Biochemist: What surface does this nanobody cover?

Structural biologist: A patch of helices and loops, mixing hydrophobic and polar side chains, on an Actinomycetes protein containing an Mrr-like N-terminal domain. All structures and binding outcomes here are computed, not measured.

Biochemist: Both chains are numbered sequentially, without antibody conventions. The target is: MATSSSDSNLPSFNVLQEALLLMFKTFPGQSFTNLEIEKFVVQELGISDDAQKIPREKSRTELQYRLAWARTKAKGAGLIVRDGTKSWKSSP

The starting nanobody is: EVQLLESGGGLVQAGDSLRLSCAASGRTSSIKYMGWFRQAPGKEREFVAAINLNTGTTYYADSVKGRFTISRDNAKNTVYLQMNSLKPEDTAIYYCAAIDMKRVLKSRNLDENYYWGQGTQVTVSS

The two are predicted to dock like this:
Amino acid sequence: MATSSSDSNLPSFNVLQEALLLMFKTFPGQSFTNLEIEKFVVQELGISDDAQKIPREKSRTELQYRLAWARTKAKGAGLIVRDGTKSWKSSP
Amino acid sequence: EVQLLESGGGLVQAGDSLRLSCAASGRTSSIKYMGWFRQAPGKEREFVAAINLNTGTTYYADSVKGRFTISRDNAKNTVYLQMNSLKPEDTAIYYCAAIDMKRVLKSRNLDENYYWGQGTQVTVSS
Repeated sequence: MATSSSDSNLPSFNVLQEALLLMFKTFPGQSFTNLEIEKFVVQELGISDDAQKIPREKSRTELQYRLAWARTKAKGAGLIVRDGTKSWKSSP
Repeated sequence: EVQLLESGGGLVQAGDSLRLSCAASGRTSSIKYMGWFRQAPGKEREFVAAINLNTGTTYYADSVKGRFTISRDNAKNTVYLQMNSLKPEDTAIYYCAAIDMKRVLKSRNLDENYYWGQGTQVTVSS
């Protein structure tokens, strides 16, 4: 999926999704907040401070937007489930 | 290939502390996380704690948060699990685990994600 130059500063959607799923594969049964997931993905992929600041509508960063979408797709695929408000865990 | 050797298990009473150690040897340069899982009789293996060896970031299961502390000594390729305020429900075989990114990228399940130690028994009597 090719887009603007801001996308070349962030890893692709598939790479972000794989890093998100890596967290839940690595720590099965553990619950993580949206913020904890973001921090893990940033750390795993070496996402720069500048890329983390790329804005999106409604006061979210582009990274936060893409990770929200990745979580929705992972839930739809039965790989993760909600564990309370703004938290997620691997599906049983 | 990575080898993991656990030590420090034993029989203690509720409220006691124990410190587990896990020394890694072999081709450890690509190991990014080390941690602990445990398995009680008749139950599935469950996550306990992990540490990112590069950043020091720690992760804990809710059941041990505030009681257990994971730490590292990178010079010795060793991680420690300090277990305070032990309860009978902490009784289990504790397995050291290490994760290599190459294994995770190709993995489909937990047993394929990790190098595992042999386990060390922790028994907490009431």

In what direction, if any, does Asn52→Arg move predicted binding?

Structural biologist: Upward. In CDR2, asparagine only grazes the target's Gln43 and Glu44. Arginine lies against Gln43 and forms a salt bridge with Glu44, so reach and positive charge probably both help. This becomes the parent sequence.

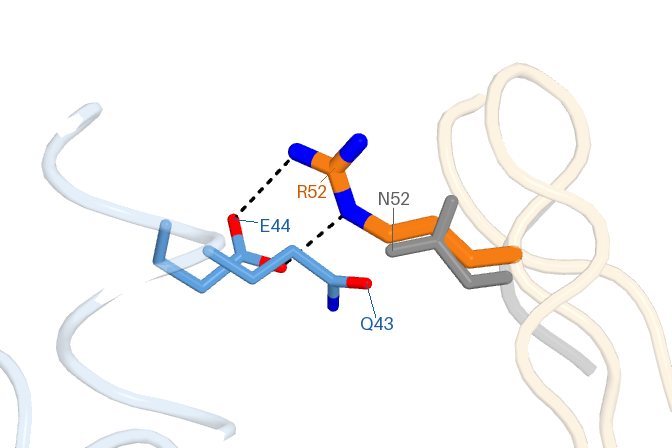
Asn52→Arg beside Gln43 and Glu44, with the old side chain gray, the new one orange and target residues blue. Only one of the repeated predictions is pictured each time, with dashes for its possible hydrogen bonds; the text counts only contacts that most of the models share.

Biochemist: Up, down or flat: how does Leu110→Phe/Tyr114→Phe in CDR3 affect modelled binding?

Structural biologist: Down. Phe110 rests on the target's Lys25 and Pro28, where leucine only brushed Pro28. Phe114 touches target Thr26 but lacks the hydroxyl that bonded to its backbone, a loss the added packing may not repay.

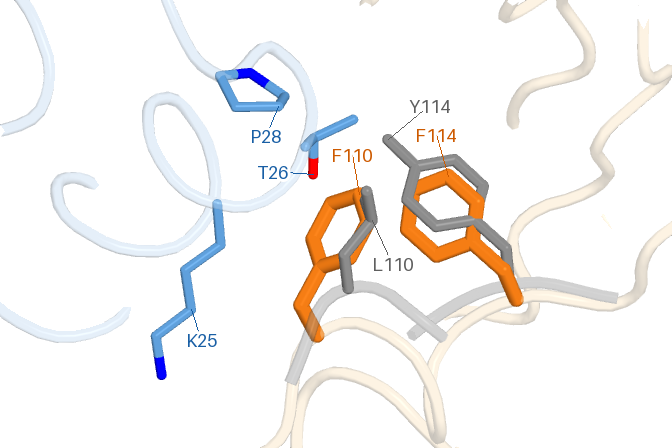
Leu110→Phe/Tyr114→Phe near Lys25, Thr26 and Pro28, with the old binder laid onto the new pose.

Biochemist: Is Tyr33→Leu in CDR1 bad news for binding?

Structural biologist: Yes, in the prediction. Tyrosine packs against the target's Phe27 and Glu44 and hydrogen-bonds to Gln43 and Glu44. Leucine, shorter and nonpolar, keeps only Phe27, and the binder's Lys32 loses its salt bridge to Glu44.

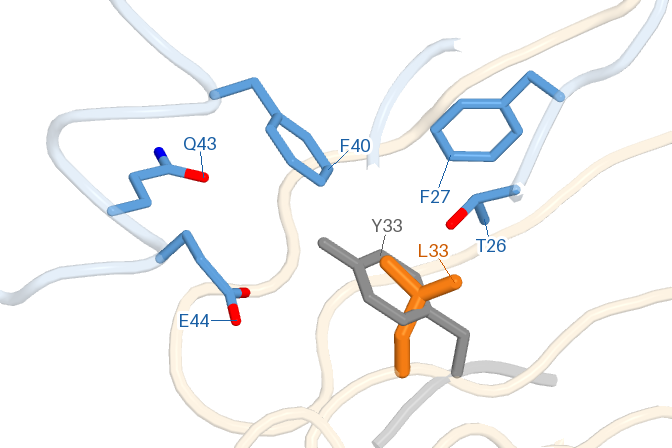
Tyr33→Leu near Phe27, Phe40, Gln43 and Glu44.

Biochemist: True or false: Thr57→Val/Tyr114→Phe is predicted to bind less tightly than the parent sequence.

Structural biologist: True, much less. Both hydroxyls go: that of Thr57 in CDR2, bonded to target Gln43, and that of Tyr114, bonded to the Thr26 backbone. No reliable pose emerges, so the new contacts are unknown.

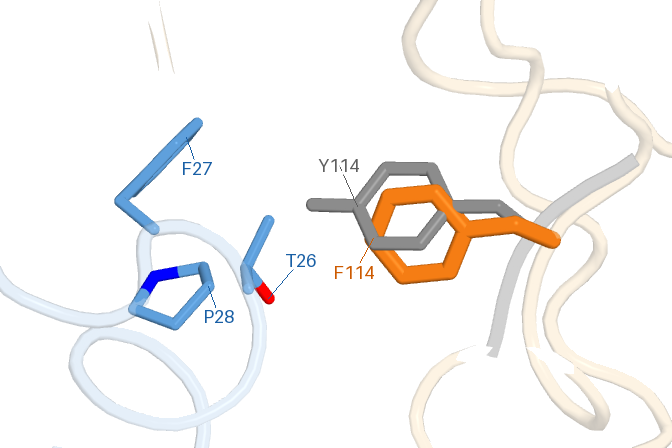
Tyr114→Phe near Thr26, Phe27 and Pro28, with the variant laid onto the earlier pose.

Biochemist: Is computed binding worse or better with Tyr33→Met?

Structural biologist: Far worse, and the binder cannot be placed with confidence. Flexible methionine presumably replaces neither the ring against target Phe27 nor the hydrogen bonds to Gln43 and Glu44.

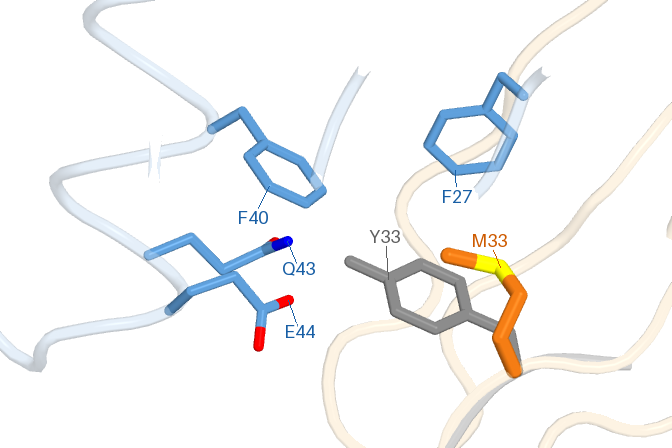
Tyr33→Met near Phe27, Gln43 and Glu44, with the variant laid onto the earlier pose.

Biochemist: Does Thr57→Asn/Tyr114→Phe give the target a stronger partner?

Structural biologist: No, a much weaker one is predicted. Asparagine could in principle inherit threonine's hydrogen bond to target Gln43, but without a dependable pose its effect is as unclear as that of Phe114.

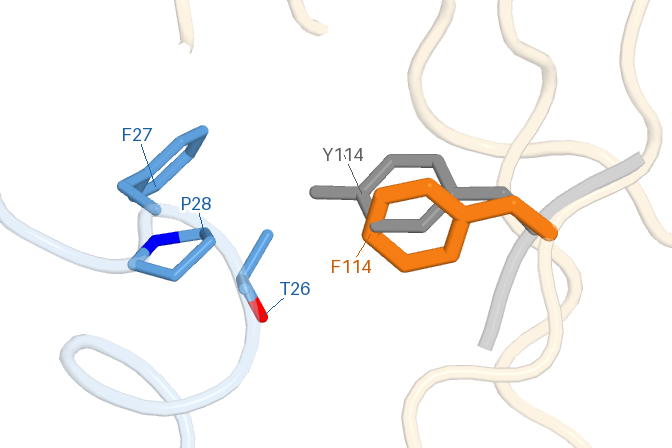
Tyr114→Phe near Thr26, Phe27 and Pro28, with this variant laid onto the earlier pose.

Biochemist: Which way does Tyr114→Phe alone move predicted binding?

Structural biologist: Downward. The ring sits against target Thr26, but the backbone hydrogen bond is gone, suggesting that the hydroxyl matters in this parent sequence, which still carries only Asn52→Arg.

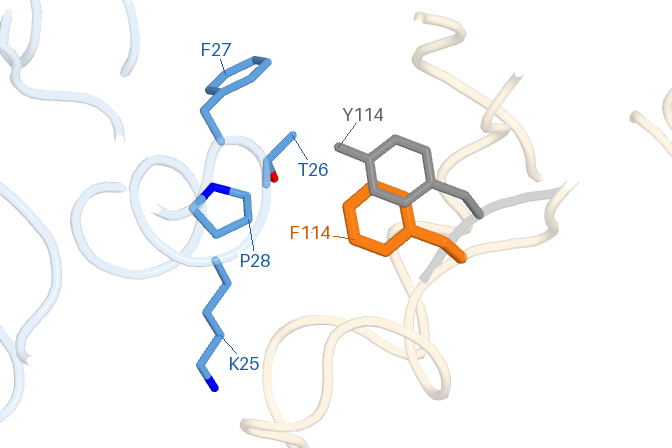
Tyr114→Phe beside Lys25, Thr26, Phe27 and Pro28.

Biochemist: Up, down or flat for Met101→Leu/Asn113→Ser in CDR3?

Structural biologist: Up, as modelled. Branched leucine keeps methionine's contact with target Leu22 and adds Thr26 and Glu44, while Ser113 gives up a faint touch on Lys25. The binder's Val104 and Leu105 gain backbone hydrogen bonds to Lys25, and Tyr33 takes over from Tyr59 against target Phe40, though the Lys32 salt bridge goes. CDR3 may sit more snugly, but the credit cannot be divided here. Both substitutions join the parent sequence.

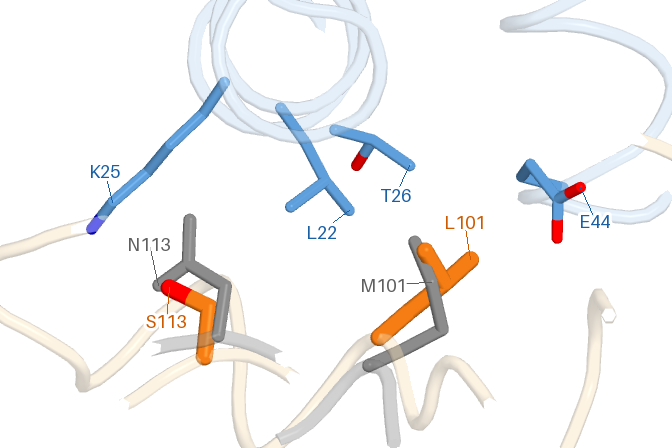
Met101→Leu/Asn113→Ser near Leu22, Lys25, Thr26 and Glu44.

Biochemist: Is Leu101→Phe/Tyr114→Thr bad news?

Structural biologist: Yes, very bad for predicted binding. Phe101 adds target Phe40 to leucine's contacts, but short Thr114 no longer holds Thr26. The binder's Tyr33 and Thr55 lose hydrogen bonds to Gln43, and framework Phe37 leaves target Pro28. The bulkier ring, the lost tyrosine or both may shift the binder.

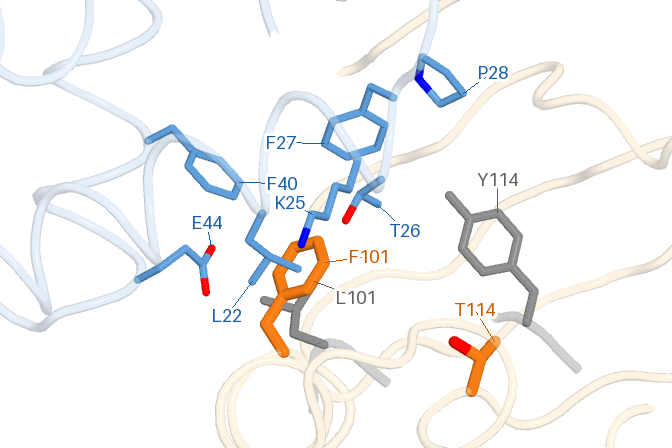
Leu101→Phe/Tyr114→Thr near Leu22, Thr26, Phe40 and Glu44.

Biochemist: True or false: Tyr33→Ser is expected to bind less tightly.

Structural biologist: True, by a wide margin, and no trustworthy pose remains. Serine keeps a hydroxyl but is probably too short to reach the target's Gln43 and Glu44, and it has no ring to cover Phe27 and Phe40.

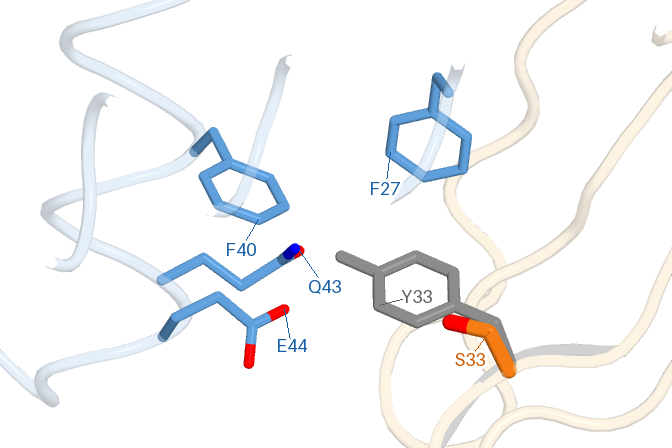
Tyr33→Ser near Phe27, Phe40, Gln43 and Glu44, with the variant laid onto the earlier pose.

Biochemist: Is binding worse or better with Thr57→Val/Tyr114→Phe, now alongside Leu101 and Ser113?

Structural biologist: Better, the prediction says. Val57 only skims target Gln43, and Phe114 trades its hydrogen bond for packing on Thr26. The binder's Thr55 and Val104 also lose hydrogen bonds, and Leu101 leaves Thr26, so the contacts do not explain the gain. This pair fared far worse earlier, so its effect apparently depends on the rest of CDR3. Both substitutions are carried forward.

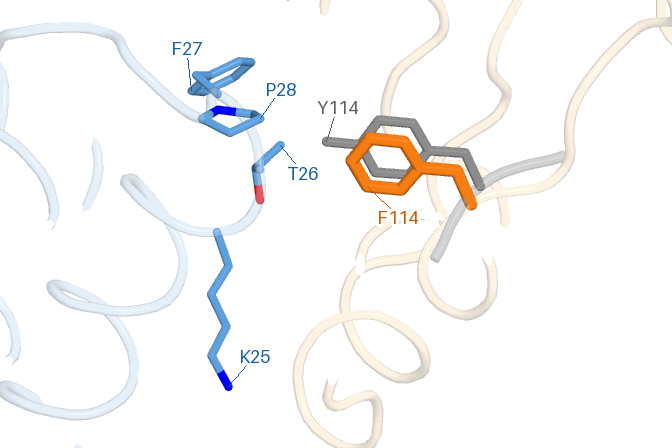
Tyr114→Phe near Lys25, Thr26, Phe27 and Pro28.

Biochemist: Does Tyr59→Ser/Leu105→Arg make a stronger partner?

Structural biologist: No, a weaker one by prediction. In CDR2, Ser59 hydrogen-bonds to target Gln30 but abandons tyrosine's packing against Phe27 and Phe32. In CDR3, Arg105 keeps target Leu22 and swaps Glu18 for a salt bridge to Glu44. The binder's Tyr33 loses both hydrogen bonds, and Phe37 leaves Pro28. The new polar contacts seem a poor exchange.

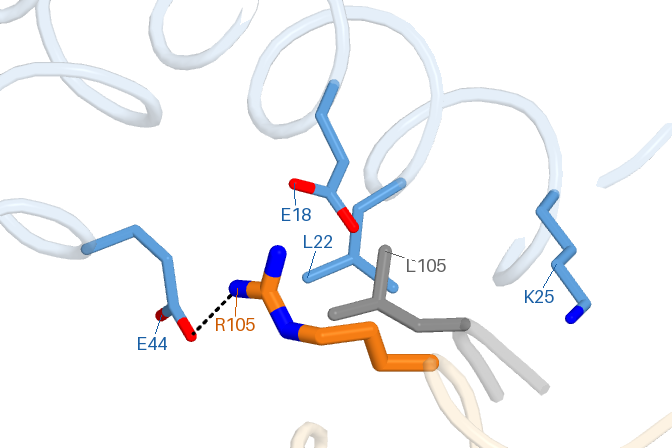
Leu105→Arg near Glu18, Leu22, Lys25 and Glu44.

Biochemist: Where does Thr55→Gly/Val104→Phe move computed binding?

Structural biologist: Sharply downward, leaving no convincing pose. Thr55 hardly touches target Gln43, while Val104 nestles against Leu22 and Lys25. Glycine might loosen CDR2, or phenylalanine might crowd the target's helix.

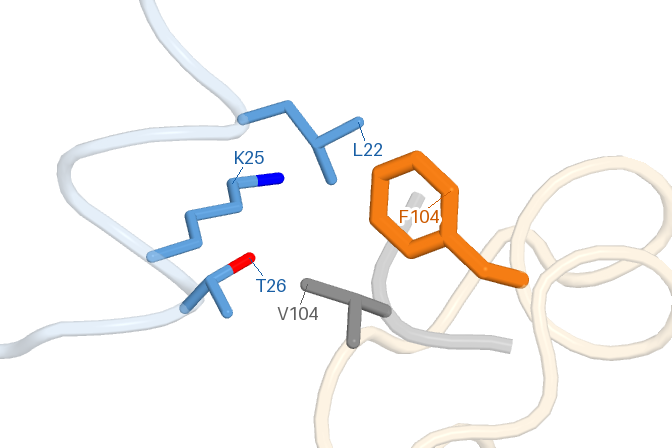
Val104→Phe near Leu22, Lys25 and Thr26, with the variant laid onto the earlier pose.

Biochemist: Up, down or flat for Tyr59→Pro/Leu105→Gln?

Structural biologist: Down, as predicted. Proline keeps target Phe27 but loses Phe32, and polar glutamine only brushes Glu18 and Leu22, where leucine packed. Again the binder's Tyr33 loses its hydrogen bonds and Phe37 leaves Pro28, suggesting that Tyr59, Leu105 or both help seat the binder.

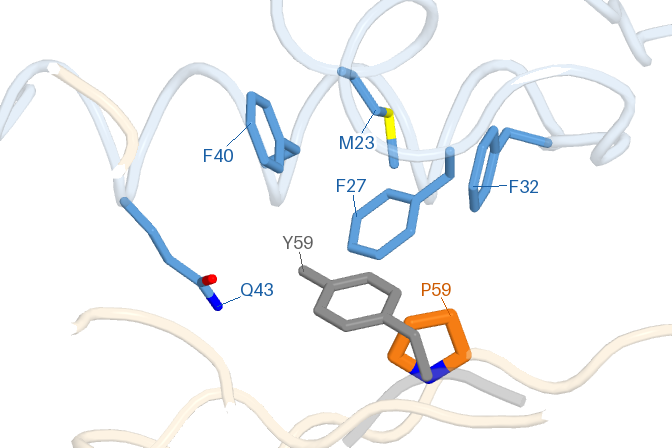
Tyr59→Pro near Met23, Phe27, Phe32 and Phe40.

Biochemist: Is Tyr33→Trp bad news?

Structural biologist: Yes, modelled binding falls steeply. Tryptophan still covers the target's Phe27 and Phe40 and hydrogen-bonds to Glu44, but loses the bond to Gln43 and the packing on Glu44, despite some new contacts elsewhere. The site seems to suit tyrosine's particular shape and hydroxyl.

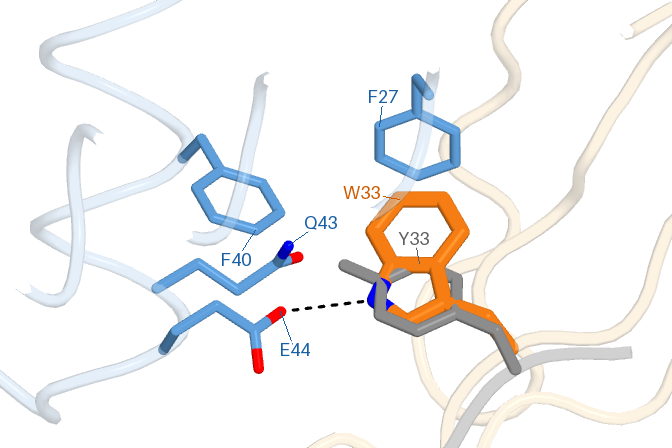
Tyr33→Trp beside Phe27, Phe40, Gln43 and Glu44.

Biochemist: True or false: Leu101→Met is predicted to bind less tightly.

Structural biologist: True, far less. Methionine keeps target Leu22 but exchanges Glu44 for Phe40. That small change hardly explains so large a drop, though leucine's compact branching may fit better. With Ser113 unchanged, this does isolate a preference for leucine in this parent sequence.

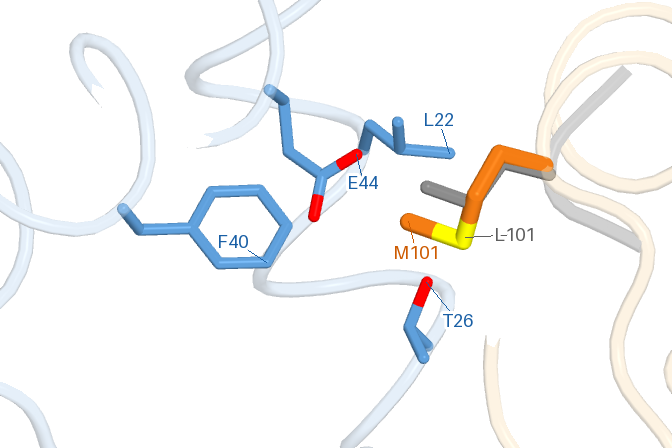
Leu101→Met near Leu22, Thr26, Phe40 and Glu44.

Biochemist: Which design comes out best overall?

Structural biologist: The one carrying Asn52→Arg/Thr57→Val/Met101→Leu/Asn113→Ser/Tyr114→Phe. It is predicted to bind far better than the start, with a moderately confident interface. Its sequence is: EVQLLESGGGLVQAGDSLRLSCAASGRTSSIKYMGWFRQAPGKEREFVAAIRLNTGVTYYADSVKGRFTISRDNAKNTVYLQMNSLKPEDTAIYYCAAIDLKRVLKSRNLDESFYWGQGTQVTVSS

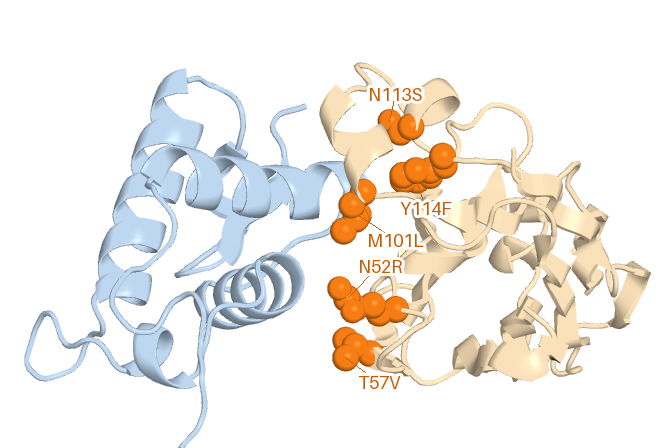
The final complex, with the target pale blue, the binder pale orange and side chains that differ from the start as orange spheres.

Biochemist: What does this target want from a binder?

Structural biologist: The predictions favor tyrosine at binder position 33, its ring against target Phe27 and Phe40 and its hydroxyl at Gln43 and Glu44, with Arg52 supplying a positive charge to Glu44. They favor leucine at 101, against target Leu22. Val104 and Leu105 add aliphatic cover there, and Tyr59 covers target Phe27 and Phe32, though these three were only changed in pairs. Throughout the best design, framework Phe37 and Phe47 meet the target's loop at Pro28 and Phe27.

The predictions disfavor leucine, methionine, serine or tryptophan at 33, and methionine at 101. The pairs that put phenylalanine at 101 or 104, or polar side chains at 105, also fare worse. Position 114 seems to need a ring by target Thr26, but dropping its hydroxyl is favored only together with Val57, Leu101 and Ser113.